Side-chain requirements for a minibinder against a Heliorestis cofactor biosynthesis protein

A surface built mostly from loops poses an awkward chemical problem. Its amides, hydroxyls, charges and exposed backbone are well served by water, and a binder must compensate for any water it displaces while covering the nonpolar groups among them. The site considered here is such a surface, on the dinitrogenase iron-molybdenum cofactor biosynthesis protein from Heliorestis, and the binder is an 89-residue miniprotein. All structures and effects on binding are computed estimates, presumably reasonable but not measured.

Target sequence: MIRVAVASSDGKVVNQHFGRAKQFLIFEIVEDHFQFLEIRYTSPACTGQDHREGQMSQTIEMLADCRAVFVSQIGPGASEKLLAKGIVPYRIANFIEEAIKEWMVIEGLSFD

Starting binder sequence: GEEEESEEEQELLYDVFLDAMAPYFDIMEEAGIDLRKYVDILNKANKAYDEGKFTRKRLREIFQEVLPDHPEFADKMYNEIVKEVEKEQ

In silico complex, binder last:
């Protein structure tokens, strides 16, 4: 089962920075289509102590079952940590449907 | 020069910009504005941010470039963002 994550505030556009996104929309690739699975919410921090590293690590772990994450912007530190976990970050600002469709073509996951 | 903003100032402006843009998808749709312009604004802002040139001046230019037929709307969006940035400082 192939899953991708999308940083979106409105459910329409990839419009959020990875490090500041409050939610990620999860889609599953099913044959030559994709479908919405669920929304996963980032935790702003339970105590507010080591926000930066703790929040990033929790977010990356939350997406561990995803093959890719689509974001409008991402810093190099987060990008490196995602890649180390086998999650490929894609910087793109577009409609969600268009972003996923383009990605599926590139990855050979769409049928003619 | 005097128009250069620090990395911290650009980061704040970018964060406020993204938060402000969140409801504007629906607002622009209700106003009958082509929603590809919403995407265009995001792409231009991201490019400016990547280049270290995401300043208030550049942000105003982006709104004007993408929304030439809606100048009062563009000015309103810009002014709301700047006002919010000034509250955070």
């Amino acid at each position: 089962m192939i899953r991708v994550a999308v940083a979106s505030s409105d459910g329409k556009v990839v419009n959020q920075h990875f490090g500041r996104a409050k939610q990620f929309l999860i889609f599953e690739i099913v044959e030559d289509h994709f479908q919405f699975l669920e929304i996963r919410y980032t935790s702003p921090a339970c105590t507010g102590q080591d926000h930066r590293e703790g929040q990033m690590s929790q977010t990356i772990e939350m997406l561990a079952d995803c093959r890719a994450v689509f974001v409008s912007q991402i810093g190099p530190g987060a990008s490196e940590k995602l890649l180390a976990k086998g999650i490929v970050p894609y910087r793109i600002a577009n409609f969600i449907e268009e972003a996923i469709k383009e990605w599926m073509v590139i990855e050979g996951l769409s049928f003619d | 020069g005097e128009e250069e903003e620090s990395e911290e100032e650009q980061e704040l402006l970018y964060d406020v910009f993204l938060d402000a843009m969140a409801p504007y998808f629906d607002i622009m749709e209700e106003a009958g504005i082509d929603l590809r312009k919403y995407v265009d604004i995001l792409n231009k802002a991201n490019k400016a941010y990547d280049e270290g040139k995401f300043t208030r001046k550049r942000l105003r230019e982006i709104f004007q470039e993408v929304l030439p037929d809606h100048p009062e709307f563009a000015d309103k969006m810009y002014n709301e963002i700047v006002k919010e940035v000034e509250k955070e400082q």

The binder meets the site with two helices. The first runs past the target's Gln73, Arg20 and Lys12, and the second past its Phe95, Asn15, Ser72 and Arg91. Every swap is made in the binder, and each mutant is built on and compared with the running best, initially the starting design.

Against this target, Ala22→Glu with Asn43→Leu is predicted to be unfavorable. No reliable bound structure emerges. Ala22, in the first helix, only grazes the target's Ser9, Asp10 and Asn15, while Asn43, in the second, hydrogen bonds to the backbone of target Ala93. Glutamate brings bulk and like charge near Asp10, and leucine cannot form the side-chain hydrogen bond, but the two effects cannot be separated here.

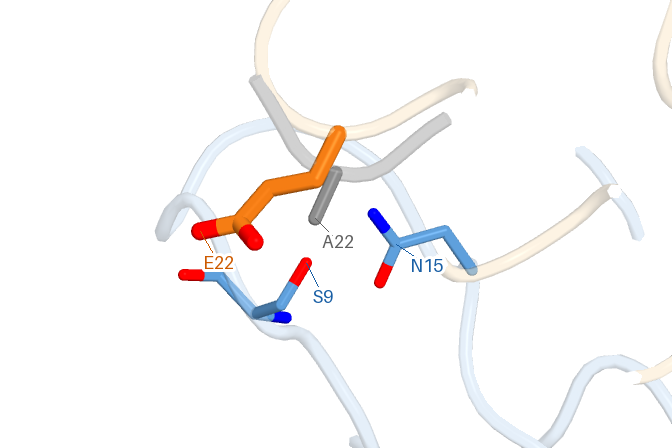
Ala22→Glu beside target Ser9 and Asn15, with the old side chain gray, the new one orange and target residues blue. Only one of the repeated predictions is pictured each time, with dashes for its possible hydrogen bonds; the discussion ignores those that don't recur across predictions.

Introduced into this binder, Leu35→Asn is a large predicted improvement for binding. Both the old and the new side chain rest against the target's Phe95 from the second helix, and elsewhere the backbone of binder Ala22 gains a hydrogen bond to target Ser9. The binder may settle slightly differently, although the contacts do not explain so large a gain. This mutant becomes the running best.

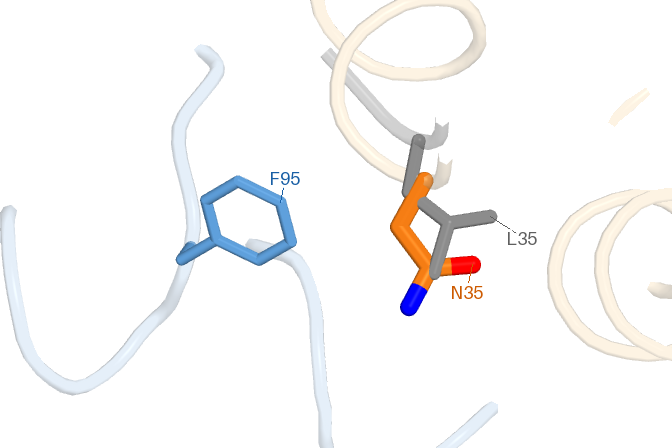
Leu35→Asn beside target Phe95.

Val39→Met is likely a major setback, and the model cannot place the mutant with confidence. Valine, one turn further along the second helix, fits against the target's Val13, Asn94 and Phe95. Methionine is also nonpolar but longer, which suggests that this space calls for a compact side chain.

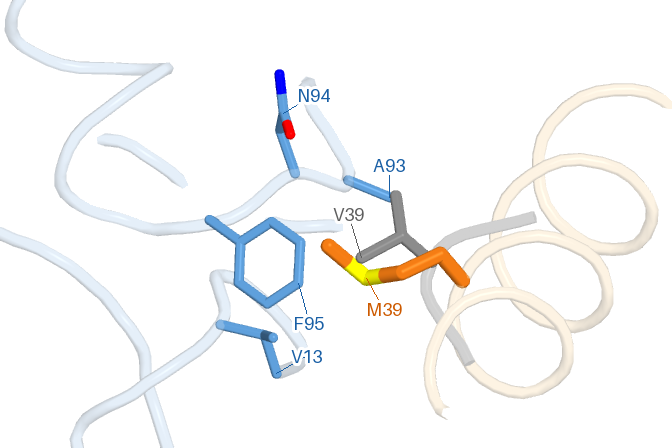
Val39→Met among target Val13, Ala93, Asn94 and Phe95.

For this interface, Tyr14→Ala with Arg36→Ser has essentially no predicted effect. The first helix loses the contact of Tyr14 with target Gln73. In the second, Arg36 hydrogen bonds to target Asn94 and lies against Phe95, whereas serine merely brushes that ring. The binder's Leu18 and Asn46 both pick up contacts with Gln73, perhaps offsetting the losses. Neither swap is kept.

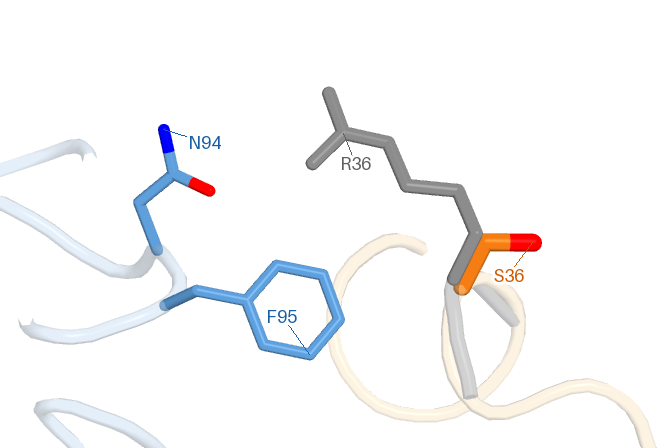
Arg36→Ser near target Asn94 and Phe95.

Placed in the running best, Gly1→Ser is a neutral change for predicted binding. Neither residue makes a lasting contact with the target from this terminal loop, so the added hydroxyl presumably faces water. Glycine stays.

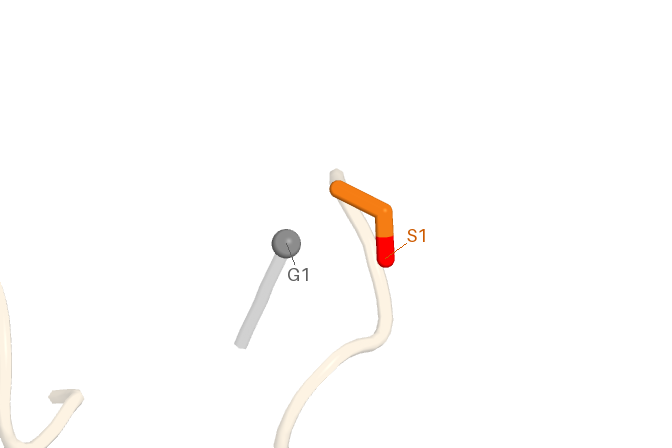
Gly1→Ser with the old binder laid onto the new pose, and no target residue close enough to be drawn.

Leu18→Thr is likely a wash in the model. Leucine, in the first helix, leans on the target's His17, and the shorter threonine meets neighboring Gln16 instead. Binder Arg36 and Val39 also lose their hold on target Asn94, apparently at little net cost. Leucine is retained.

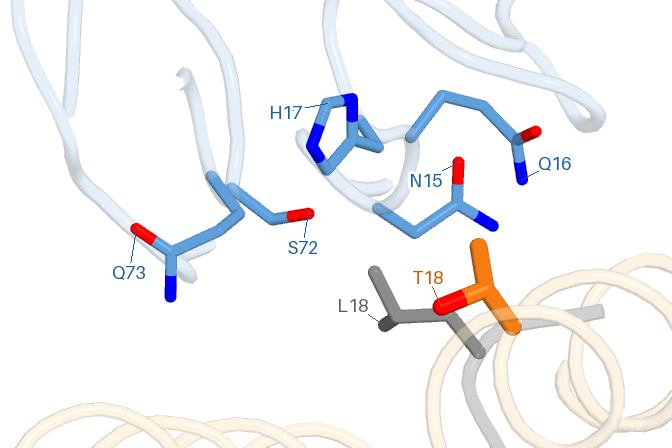
Leu18→Thr near target Asn15, Gln16, His17, Ser72 and Gln73.

At this site, Phe25→Trp with Tyr38→Arg is predicted to be strongly unfavorable. The complex no longer takes a dependable form. Phe25, in the first helix, covers the target's Asp10, Lys12, Val13 and Phe95, while Tyr38, in the second, lies on Val13 and hydrogen bonds to Asn15. Enlarging one ring and replacing the other with a flexible cation may disrupt their shared cover of Val13, though neither swap can be blamed alone.

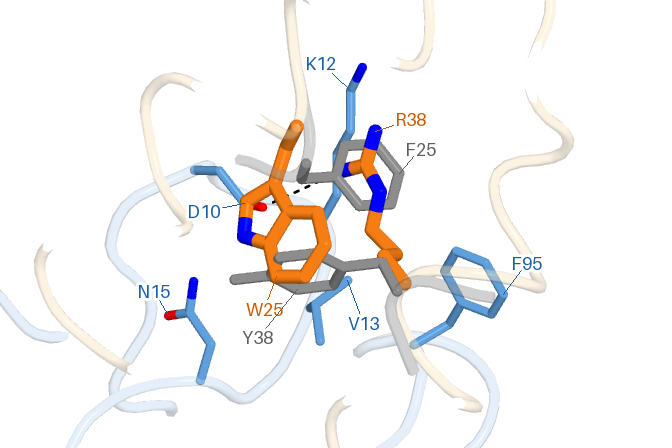
Phe25→Trp and Tyr38→Arg near target Asp10, Lys12, Val13, Asn15 and Phe95.

Introduced together into the first helix, Tyr14→Met and Asp15→Phe are a predicted improvement for binding. Methionine preserves the contact with target Gln73. Asp15, which by this stage scarcely reaches target Arg20, gives way to a ring that lies against both Arg20 and His17, and aromatic rings pair well with such flat side chains. Binder Leu18 also gains contact with target Ser72, and Asn46 a hydrogen bond to Gln73. The credit belongs to the pair, and both swaps enter the running best.

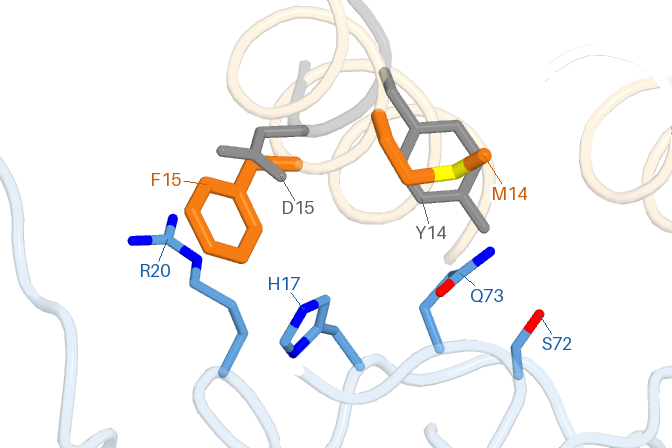
Tyr14→Met and Asp15→Phe near target His17, Arg20, Ser72 and Gln73.

Asn46→Trp is likely a severe setback, leaving no credible modelled complex. From the second helix, the small amide of Asn46 hydrogen bonds to the target's Gln73 and to the backbone of Ser72. A bulky indole probably can neither fit this space nor satisfy the same polar partners.

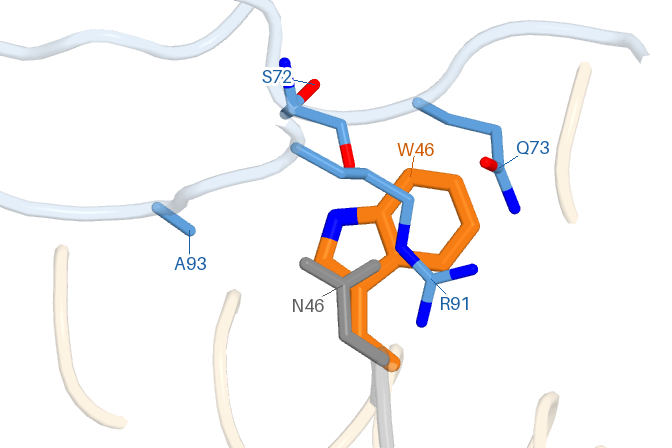
Asn46→Trp near target Ser72, Gln73, Arg91 and Ala93.

Against the target, Leu18→Gln is computed to be unfavorable. In the running best, leucine now nestles against the target's His17, Ser72 and Gln73, and glutamine trades that packing for a hydrogen bond to Ser72. The bond seemingly fails to repay the lost packing and the cost of drawing an amide out of water. Since threonine was tolerated in an earlier background, polarity alone is unlikely to be the explanation.

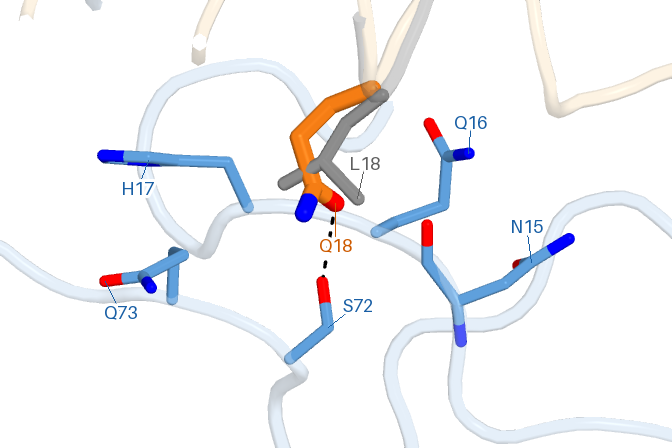
Leu18→Gln near target His17, Ser72 and Gln73.

Introduced into this binder, Asn43→Phe is a neutral change for predicted binding. The hydrogen bond to the backbone of target Ala93 disappears, and the ring hardly engages that residue. Binder Leu42 also loses contact with Ala93, while Asp50 gains a hydrogen bond to target Gln73. The Asn43 bond thus looks dispensable, which casts some suspicion on Glu22 in the first mutant. Asparagine remains in place.

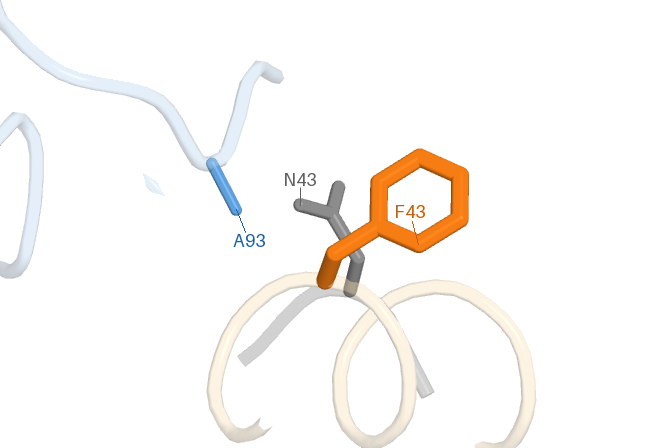
Asn43→Phe beside target Ala93.

Tyr38→Phe is likely a setback for modelled binding. The ring still sits on the target's Val13, but the hydrogen bond to Asn15 is gone. Because the swap removes only a hydroxyl, it offers fairly direct evidence that this polar contact contributes.

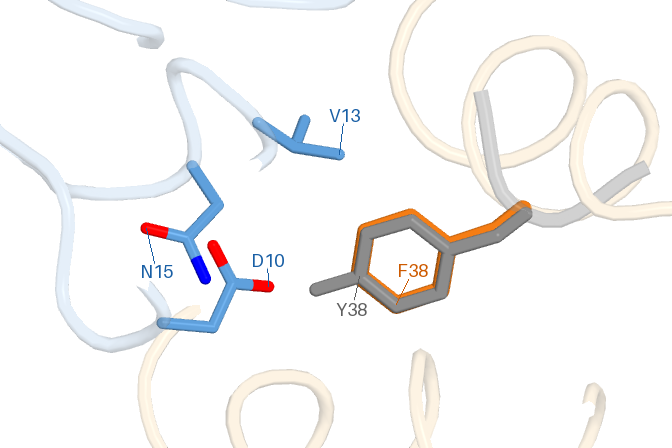
Tyr38→Phe near target Asp10, Val13 and Asn15.

For this target, Phe25→Glu with Leu42→Glu is predicted to be highly unfavorable. The model finds no convincing way to seat the binder. Phe25 covers the target's Lys12, Val13 and Phe95, and Leu42, in the second helix, rests on Asn15 and Ala93. Burying carboxylates in place of these hydrocarbons is presumably costly, even with Lys12 nearby, but the share of each swap is unknown.

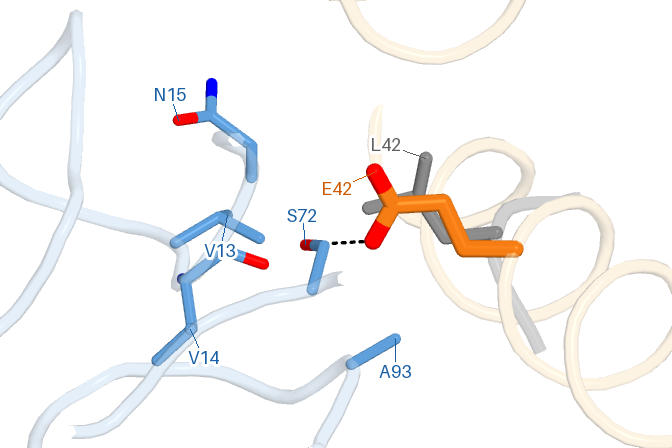
Leu42→Glu near target Val13, Val14, Asn15, Ser72 and Ala93.

Made in the running best, Asp19→Glu with Phe25→His is a large predicted setback for binding. Either acid at position 19 of the first helix forms a salt bridge with target Arg20. Histidine keeps contact with the target's Lys12 and Val13 and hydrogen bonds to Asp10, but it leaves Phe95, and binder Val39 slips off Val13. The loosened nonpolar cluster is the more plausible cause, though the swaps are not tested separately.

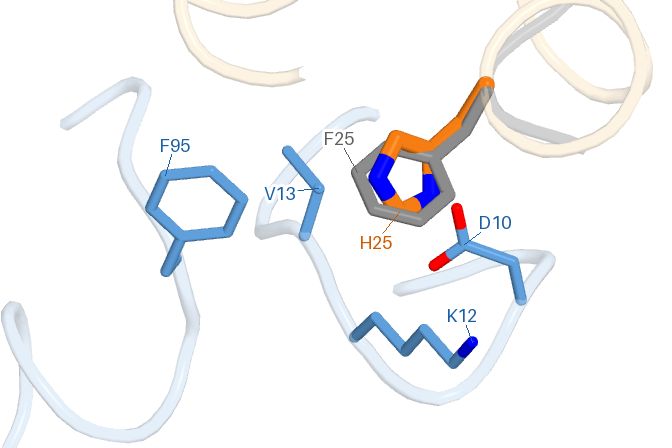
Phe25→His near target Asp10, Lys12, Val13 and Phe95.

Leu42→Ala is likely a major setback in the model. Leucine spans the target's Asn15 and Ala93, whereas alanine makes only glancing contact with Ala93. Truncation probably leaves a gap in the interface, and a new hydrogen bond from binder Asp50 to target Gln73 does not make up for it.

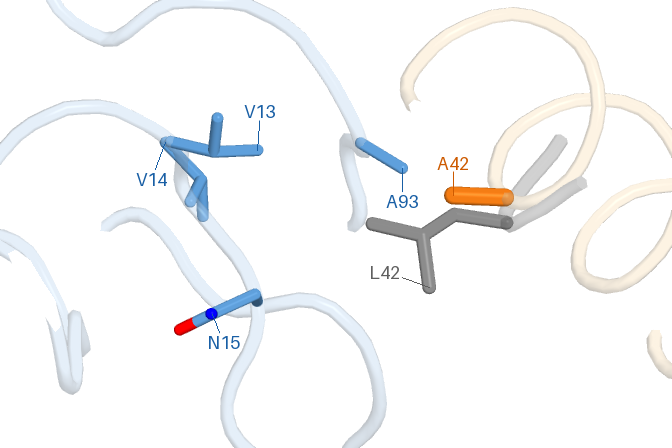
Leu42→Ala near target Val13, Val14, Asn15 and Ala93.

At this interface, Leu18→Tyr with Phe25→Trp is predicted to be unfavorable. Tyrosine keeps the target's His17 and Ser72 but exchanges Gln73 for Asn15, and tryptophan adds Asp10 to the contacts that phenylalanine makes. Meanwhile, binder Asp26 loses its salt bridge to target Lys12, and Asn35 parts from Phe95. The larger rings may displace their neighbors, so that a wider footprint need not mean a better fit.

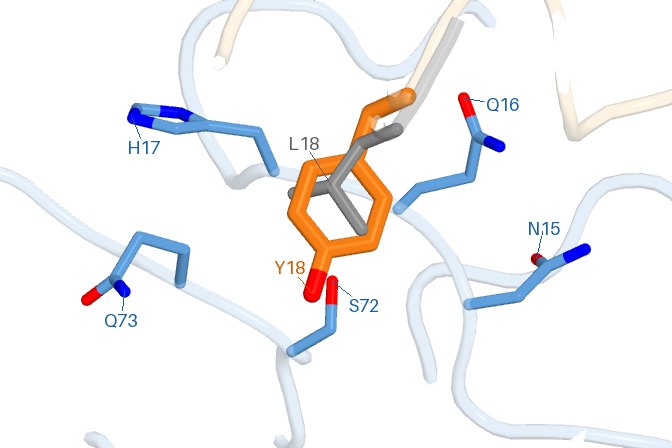
Leu18→Tyr near target Asn15, Gln16, His17, Ser72 and Gln73.

Introduced into the first helix, Ala22→Pro is a substantial predicted setback for binding. The backbone hydrogen bond to target Ser9 is replaced by simple packing against that residue. Proline has no amide hydrogen and restricts the backbone, and beside the existing Pro23 it may distort the helix just where it approaches the target.

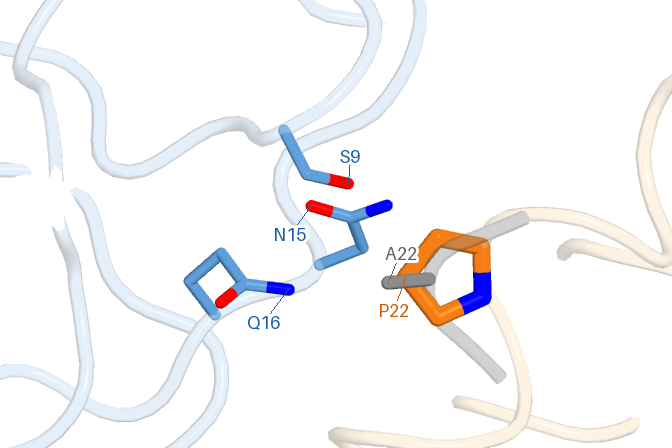
Ala22→Pro near target Ser9, Asn15 and Gln16.

Ala22→Gly with Pro23→Gly is likely an improvement in modelled binding. Gly22 preserves the backbone hydrogen bond to target Ser9, and position 23 has no persistent target contact before or after. The backbone of binder Leu18 gains a hydrogen bond to target Gln16, although Val39 loses contact with Val13. Glycine usually destabilizes helices, but here less bulk and more freedom may let the main chain approach the target loop. Neither swap is isolated, and both pass into the running best.

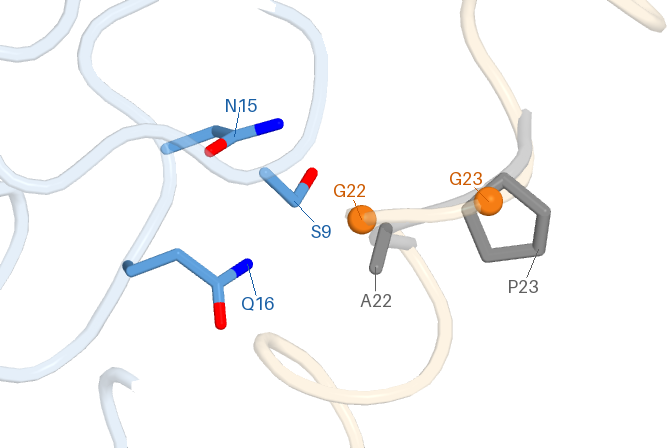
Ala22→Gly and Pro23→Gly near target Ser9, Asn15 and Gln16.

Against this target, Leu42→Tyr is predicted to be strongly unfavorable. No trustworthy bound arrangement is found. The long, rigid phenol probably overfills the space that leucine occupies against the target's Asn15 and Ala93. Together with the alanine mutant, this points to a narrow tolerance for size.

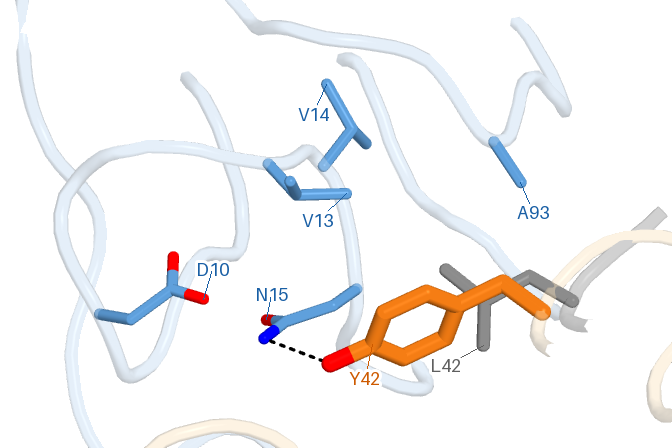
Leu42→Tyr near target Asp10, Val13, Val14, Asn15 and Ala93.

The best design overall therefore carries Tyr14→Met, Asp15→Phe, Ala22→Gly, Pro23→Gly and Leu35→Asn. Its interface is modelled with confidence, and its predicted binding is far better than that of the starting design.

Final binder sequence: GEEEESEEEQELLMFVFLDAMGGYFDIMEEAGIDNRKYVDILNKANKAYDEGKFTRKRLREIFQEVLPDHPEFADKMYNEIVKEVEKEQ

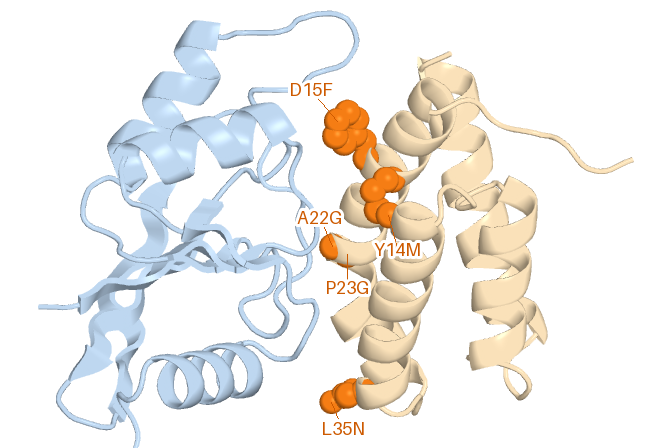
The whole final complex, with the target pale blue, the binder pale orange and the side chains that differ from the start as orange spheres.

The predictions favor a binder with closely fitted nonpolar side chains at its center: phenylalanine at 25 over the target's Val13 and Phe95, valine at 39 against Asn94 and Phe95, and leucine at 42 against Asn15 and Ala93. Around these, they favor tyrosine at 38 to hydrogen bond with target Asn15, a small amide at 46 for Ser72 and Gln73, and asparagine over leucine at 35, for reasons that remain unclear. Along the first helix, the preferred arrangement pairs Met14 with Phe15 to cover target Gln73, His17 and Arg20, keeps leucine at 18, and places glycines at 22 and 23, with the backbone bonding to Ser9 and Gln16.

Binder acids at 19, 26, 29 and 50 meet the target's Arg20, Lys12 and Arg91 in the final model, although their individual worth is untested. Positions 1 and 43 appear tolerant, and 36 may be too. The predictions argue against extra bulk at 39, 42 or 46, truncation at 42, glutamine at 18, proline at 22 and loss of the hydroxyl at 38. Less certainly, since the evidence comes from paired swaps, they also disfavor charged, polar or larger replacements for Phe25.